Mutating a nanobody against a RimI-like acetylase

The target was a ribosomal protein S18 acetylase RimI-like enzyme from Micromonosporaceae.

Target sequence: MPETVLRPAGATDGGVIARIQLEAWRATYGHLNPAMVEGLDLDKTSENWARAATGTTHRIRVAVSDGTVIGYAVSGPPESEEPEGTGVINAVYLLPSARGIGAGRLLVEDALAGLAASGCTACMLWVAEQNPHARGFYEHLGFRYDGGRDEWRGLPIVRYRRPLAAERPLAPL

Starting nanobody, numbered sequentially along the chain: QVQLQESGGGLVQPGGSLRLSCAASGTIFTLTGMGWYRQAPGKERELVASIFGKKNIKYAESVEGRFTISRDNVKNTLYLQMNSLKPEDTAMYYCRDSFLFSWGQGTQVTVSS

This is the structural model for those sequences.
């Protein structure tokens, strides 16, 4: 089986990331909010991802299998009131055809490692309430619903949270 | 045109009000959280207010109770309602999507008697 490897996103990945976003959004949200998918402008979205890939605020990683970018993840600091030491996974998306080969787990584990390396002690994310597959996936990776609820593009969303291991835990002497 | 355009700044007396607007072009406005930042001469940019979703809002301590952030997803527009303005609110104001790393030209707010 082709090995999946992760690398930083670069400015030349803007187009492929935008297309993965569209395809993942269509598959995940198309029946729940068609306008959200129909409103996505690929050219502008591609340019925005190319710019984001050169930024320093968020860590953007892509998964590559057999020379093809098949998914991406974004992580970074919270933009809402959160406990000190909280990091965020803002997005994890795969091509629908790439699901089931472990790439999602690799992307999340890499994001968690990156957040821990930057000093975070916990990770949070938001997921659509009406996406039981994603909720089950994150639960399997150690996330738990923490009681947080909000709305994103007209969709109910729920907050999940998990602890992070320290980058170099101190052993007792 | 590049993704975010600020407007609504101006000259106002202390105690006055202004409403800033940020027009987002494309879909970036609806990807993630958004925020307003400001930069006074000789100072670093600071977060003024941010919003994710509908309920998750953060304000700088210096503006809490006086400023209100909101957005209109139909118009793809982010707003900052600024009331009870003070001279220390004088700055260039910028809107930002959480994934964007570039800044627009901003809109100048000047509070002066």
């Amino acid at each position: 089986m082709p090995e999946t490897v992760l690398r930083p996103a670069g400015a030349t990945d803007g187009g492929v990331i935008a297309r993965i976003q569209l395809e993942a959004w269509r598959a995940t949200y198309g029946h729940l909010n068609p306008a959200m998918v129909e409103g996505l402008d690929l050219d502008k979205t591609s340019e925005n991802w190319a710019r984001a890939a050169t930024g320093t605020t968020h860590r953007i990683r892509v998964a590559v299998s057999d020379g093809t970018v098949i998914g991406y993840a974004v992580s970074g600091p919270p933009e809402s009131e959160e406990p000190e030491g909280t990091g965020v996974i803002n997005a994890v998306y795969l091509l629908p055809s790439a699901r089931g080969i472990g790439a999602g787990r690799l992307l999340v584990e890499d994001a968690l490692a990156g957040l821990a390396a930057s000093g975070c002690t916990a990770c949070m994310l938001w997921v659509a309430e009406q996406n039981p597959h994603a909720r089950g996936f994150y639960e399997h990776l150690g996330f738990r619903y923490d009681g947080g609820r909000d709305e994103w593009r007209g969709l109910p969303i729920v907050r999940y949270r998990r602890p992070l291991a320290a980058e170099r835990p101190l052993a007792p002497l | 045109q590049v993704q975010l355009q600020e407007s609504g700044g101006g000259l106002v007396q202390p105690g006055g009000s202004l409403r800033l607007s940020c027009a987002a072009s494309g879909t970036i406005f609806t990807l993630t959280g958004m925020g307003w930042y400001r930069q006074a001469p000789g100072k670093e940019r600071e977060l003024v207010a941010s919003i994710f979703g509908k309920k998750n809002i953060k304000y700088a301590e210096s503006v809490e109770g006086r400023f209100t952030i909101s957005r209109d997803n139909v118009k793809n527009t982010l707003y900052l309602q600024m009331n009870s303005l003070k001279p220390e609110d004088t700055a260039m104001y910028y809107c930002r999507d959480s994934f964007l790393f570039s800044w627009g030209q901003g809109t100048q707010v000047t509070v002066s008697s």

All structures and binding outcomes here were predicted by computer, and none was measured.

The first mutant combined T27S in CDR1 with N56D in CDR2. Binder T27 had rested against target L40 and D41 and hydrogen-bonded to T45, while binder N56 had touched target S80 and hydrogen-bonded to D150. Predicted affinity was lower than that of the starting design, which remained the running best. S27 only grazed target N48, and D56 bonded to target S80 but no longer to D150. Losing threonine's methyl group or placing an acid near another acid could each have been costly.

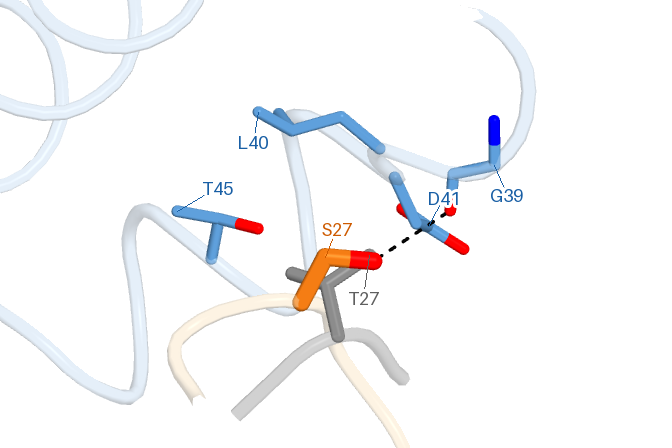
T27S near target L40, D41 and T45, with the old side chain gray, the new one orange and target residues blue. These views use one predicted model apiece and draw its polar contacts as dashes; some don't hold up in repeat predictions, and the text doesn't count them.

L31Y replaced a CDR1 leucine that only brushed target W25 and W152. Judged against the running best, the predicted hold was neither firmer nor looser, and the mutation was dropped. The tyrosine lay against target W126, W152 and I157 and hydrogen-bonded to Y29 and the A128 backbone. Contacts lost at binder N56 and K58 may have offset these gains.

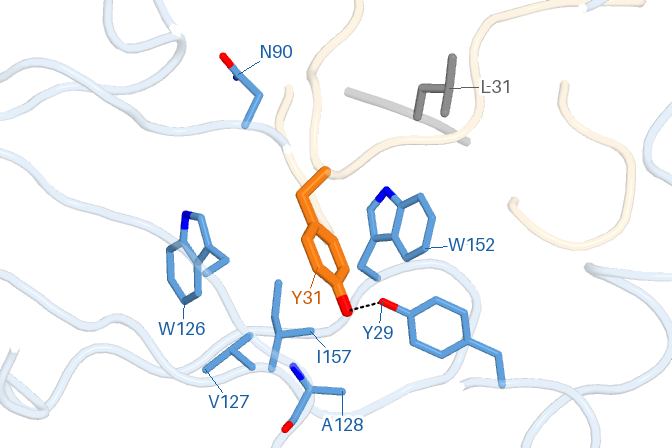
L31Y among target Y29, W126, A128, W152 and I157, with the old binder laid onto the new pose.

G33D and F99L came together. Binder G33, in CDR1, had scarcely reached target E79, and F99, in CDR3, had nestled against target A52, H58 and V74. The pair neither helped nor hurt computed binding and was set aside. L99 met target W49, A52 and H58, suggesting that an aliphatic side chain could serve there. D33 touched target E79, but brought like charges together, so gains and penalties may have cancelled.

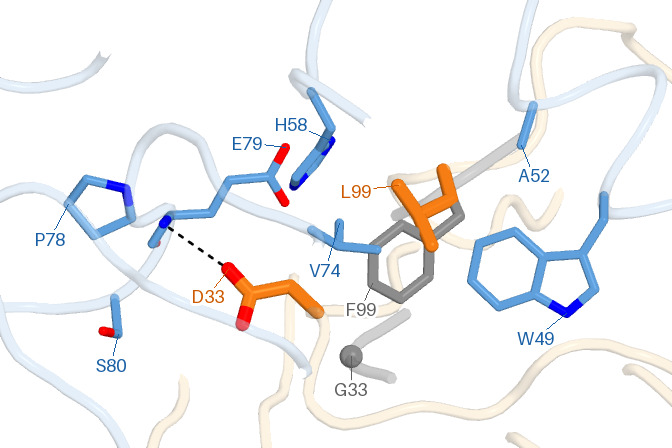
F99L and G33D with target W49, A52, H58, V74 and E79.

F101W enlarged a CDR3 residue that had no stable contact with the target. In terms of predicted binding, it was neither a gain nor a loss, and it was not kept. The tryptophan reached target T57, but that loop contact apparently added little.

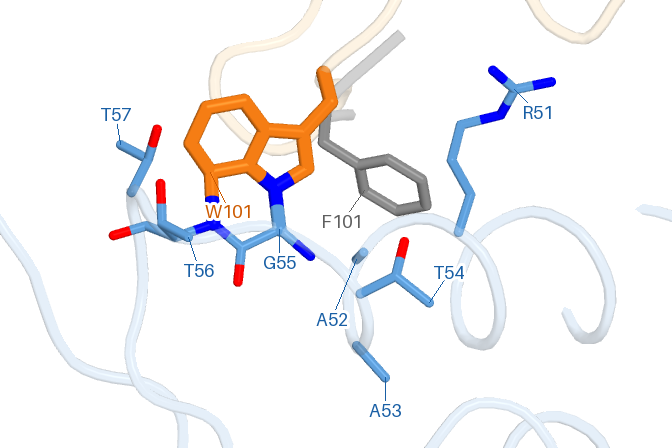
F101W beside target R51, G55 and T57.

F101P replaced the same unengaged phenylalanine with proline. Predicted binding went up, and this mutant became the running best. P101 leaned on target R51 in a helix. Elsewhere, the backbones of binder T27 and G33 gained hydrogen bonds to target T45 and E79, and binder L31 met target W126. The smaller residue may have let the loops settle better.

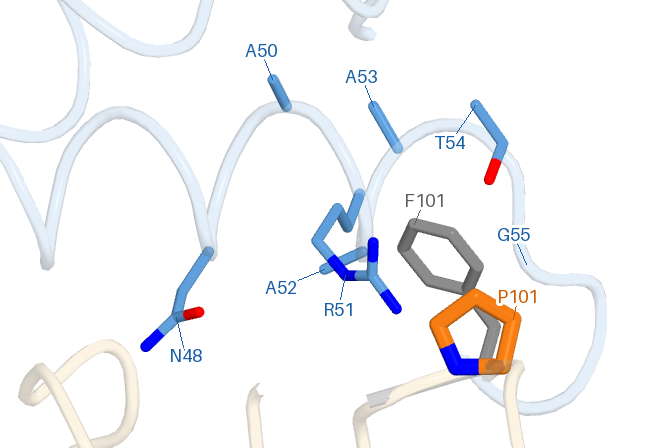
F101P beside target N48, R51 and A52.

P101H then exchanged that proline, which lay against target R51, for histidine. In silico, affinity was about unchanged, so proline stayed. H101 touched target G55 and T57 instead. Since histidine did about as well, neither proline's rigidity nor its R51 contact seemed essential. Both residues are smaller than phenylalanine and tryptophan, but the contacts did not settle why they fared better.

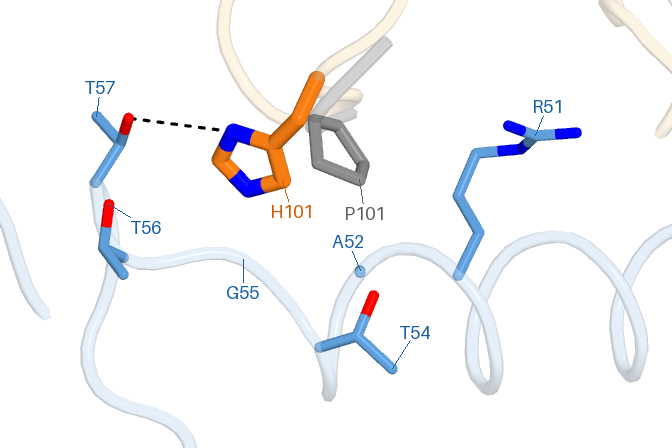
P101H near target R51, G55 and T57.

T30S trimmed a CDR1 threonine that touched target A91 and hydrogen-bonded through its backbone to W152. Predicted affinity was similar to that of the running best, which was retained. Serine lost the A91 contact but kept the backbone bond, suggesting that the methyl group mattered little.

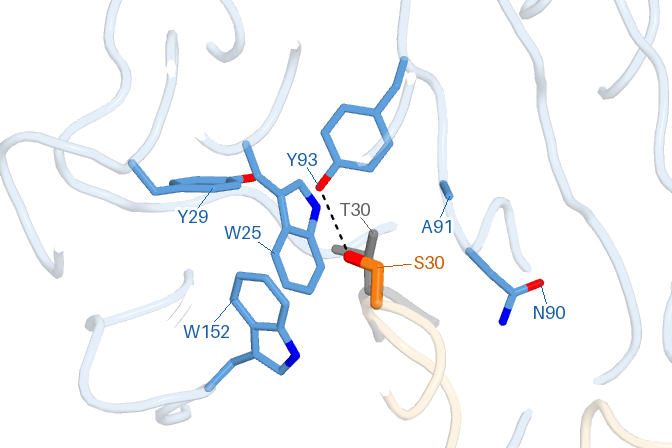
T30S near target A91 and W152.

G53D added an acidic side chain to CDR2, where glycine had made only glancing contact with target D150 and E151. The predicted hold on the target was far looser, and the mutation was discarded. The mutant could not be placed reliably on the target, so no new contacts could be read. Repulsion from the two neighboring target acids was a plausible cause.

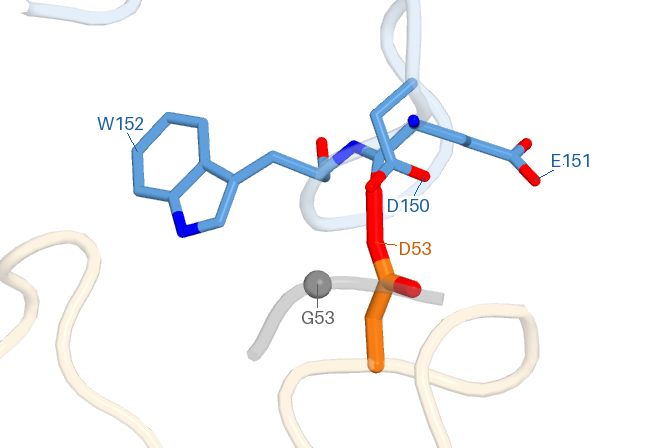
G53D with target D150, E151 and W152.

K54Y was paired with F99R. Binder K54, in CDR2, had formed a salt bridge with target E151 and backbone hydrogen bonds with D150 and E151. In the running best, binder F99 sat among target W49, A52, H58, I60 and V74. The pair hurt predicted binding severely and was rejected. Again, no trustworthy arrangement of the complex emerged. One mutation removed a complementary charge and the other introduced a charge at a largely hydrophobic site, and either could have been responsible.

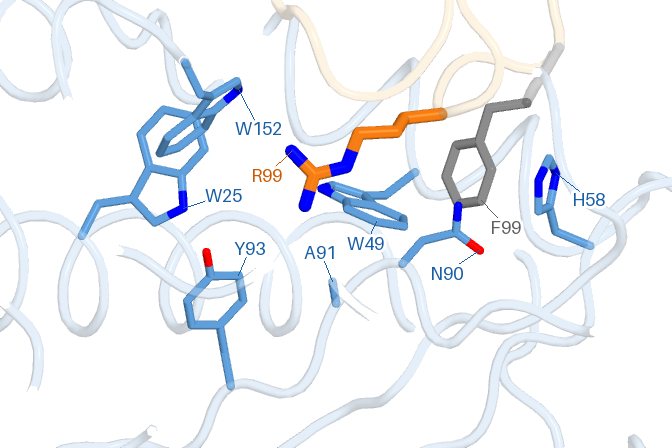
F99R with target residues including W49, H58 and Y93.

L31Y returned alongside the CDR2 mutation F52N. Binder L31 now touched target W126 and W152, and binder F52 also rested on W126. For predicted binding this was a step backward, and neither mutation was kept. Y31 contacted target W126, W152 and I157 and hydrogen-bonded to D150, while N52 left W126 and bonded to the target E79 backbone. Because L31Y alone had been neutral, losing the aromatic ring at 52 was the likelier cost, although that earlier comparison used a different background.

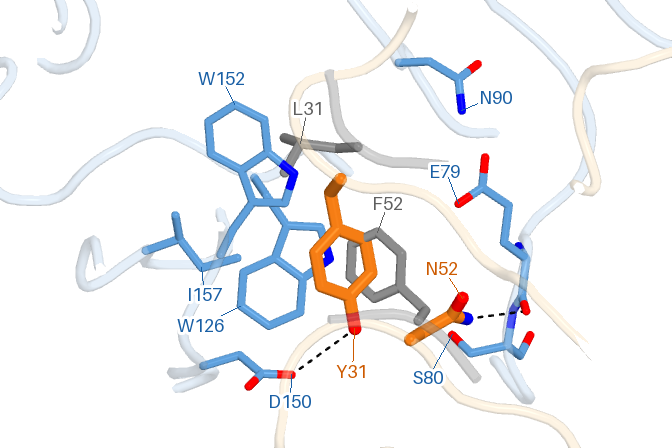
L31Y and F52N near target E79, W126, D150, W152 and I157.

K54R and S98I altered the lysine paired with target E151 and a CDR3 serine hydrogen-bonded to target E79. Predicted binding stayed put, as did the running best. R54 preserved the salt bridge, while I98 lay against target E79 without the hydrogen bond. This was consistent with either basic residue serving at 54, though the two effects could not be separated.

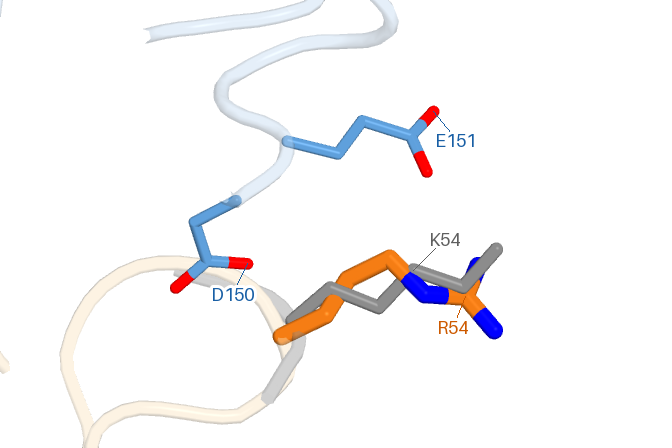
K54R beside target D150 and E151.

G53H revisited the glycine at the fringe of target D150 and E151. In silico, it left affinity much as it was and was not adopted. The histidine fitted against target W126, D150, W152 and I157, while binder L31 lost its contact with W126, perhaps an even trade. Room for a histidine suggested that aspartate's problem had been charge rather than size.

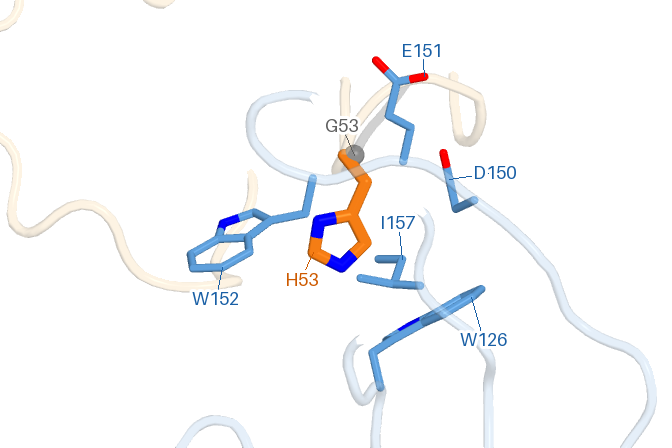
G53H among target W126, D150, E151, W152 and I157.

G33P was combined with F99I. The backbone of binder G33 had hydrogen-bonded to target E79, and binder F99 had occupied the site around target W49, A52, H58, I60 and V74. Predicted affinity was higher, and both mutations entered the running best. P33, which has no backbone NH, pressed against target E79 without the hydrogen bond. I99 kept the phenylalanine's partners except target I60. A stiffer CDR1 or a better hydrophobic fit might have helped, but the contacts did not explain the gain, and neither mutation could be credited alone.

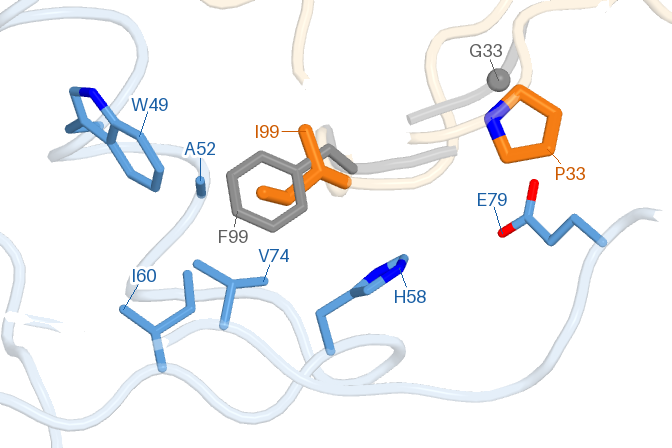
F99I and G33P with target W49, A52, H58, I60, V74 and E79.

N56H replaced an asparagine that by now only skimmed target S80 and D150. Against the running best, the modelled hold was no firmer and no looser, so asparagine remained. H56 touched target W126 and D150 and hydrogen-bonded to D150. The contacts did not explain why this brought no benefit.

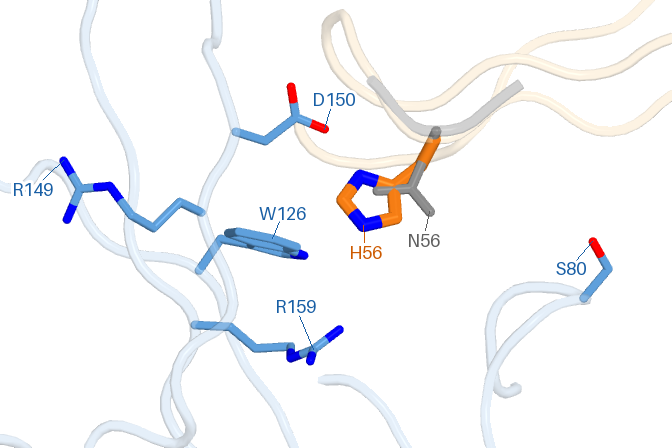
N56H near target S80, W126 and D150.

P33S replaced the proline resting on target E79. The mutation helped predicted binding and was carried forward. Serine stayed against E79 and hydrogen-bonded to it through both backbone and side chain, and neighboring binder T32 shifted its contact from target N90 to E79. A small, uncharged hydrogen-bond donor probably suited the glutamate better than proline, which could donate none.

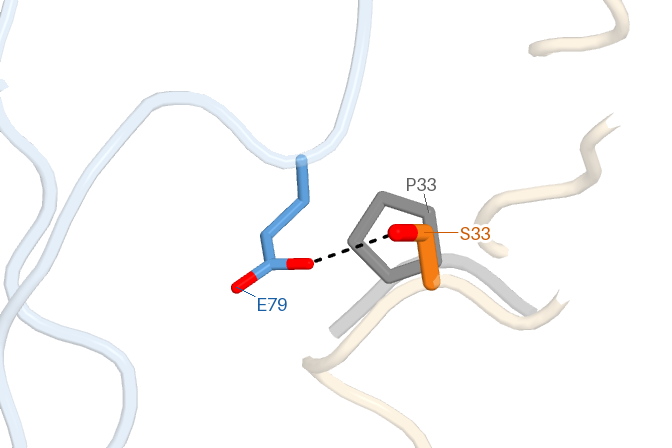
P33S beside target E79.

The overall best design carried G33S, F99I and F101P. It was predicted to bind far better than the starting nanobody, and its interface was modelled with confidence.

Final sequence: QVQLQESGGGLVQPGGSLRLSCAASGTIFTLTSMGWYRQAPGKERELVASIFGKKNIKYAESVEGRFTISRDNVKNTLYLQMNSLKPEDTAMYYCRDSILPSWGQGTQVTVSS

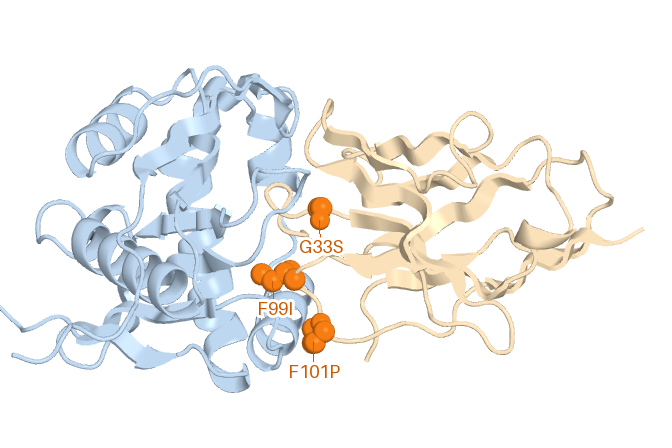
The whole final complex, with the target pale blue, the binder pale orange and side chains differing from the start shown as orange spheres.

For this target, the predictions favored a binder that complemented its acidic residues and covered the hydrophobic surfaces nearby. Serine at binder position 33 gave the clearest example, hydrogen-bonding to target E79, as binder S98 also did. In CDR2, the favored designs kept a basic residue at 54 opposite target E151, backbone bonds from 54 and 55 to target D150, and an uncharged polar residue at 56. Binder K58 added a salt bridge to target E81 in the final model.

The predictions also favored a hydrophobic residue at binder 99, against target A52 and H58, with isoleucine in the best design, and proline or histidine at 101. They supported keeping binder L31 and F52 against target W126, and binder T27 near target T45, although the evidence for 27, 52, 54 and 99 came from paired mutations.

The clearest thing to avoid was an acid at binder 53. The pairs T27S with N56D, K54Y with F99R, and L31Y with F52N were also disfavored. Larger rings at binder 31, 53, 56 or 101 made new contacts without improving predicted binding.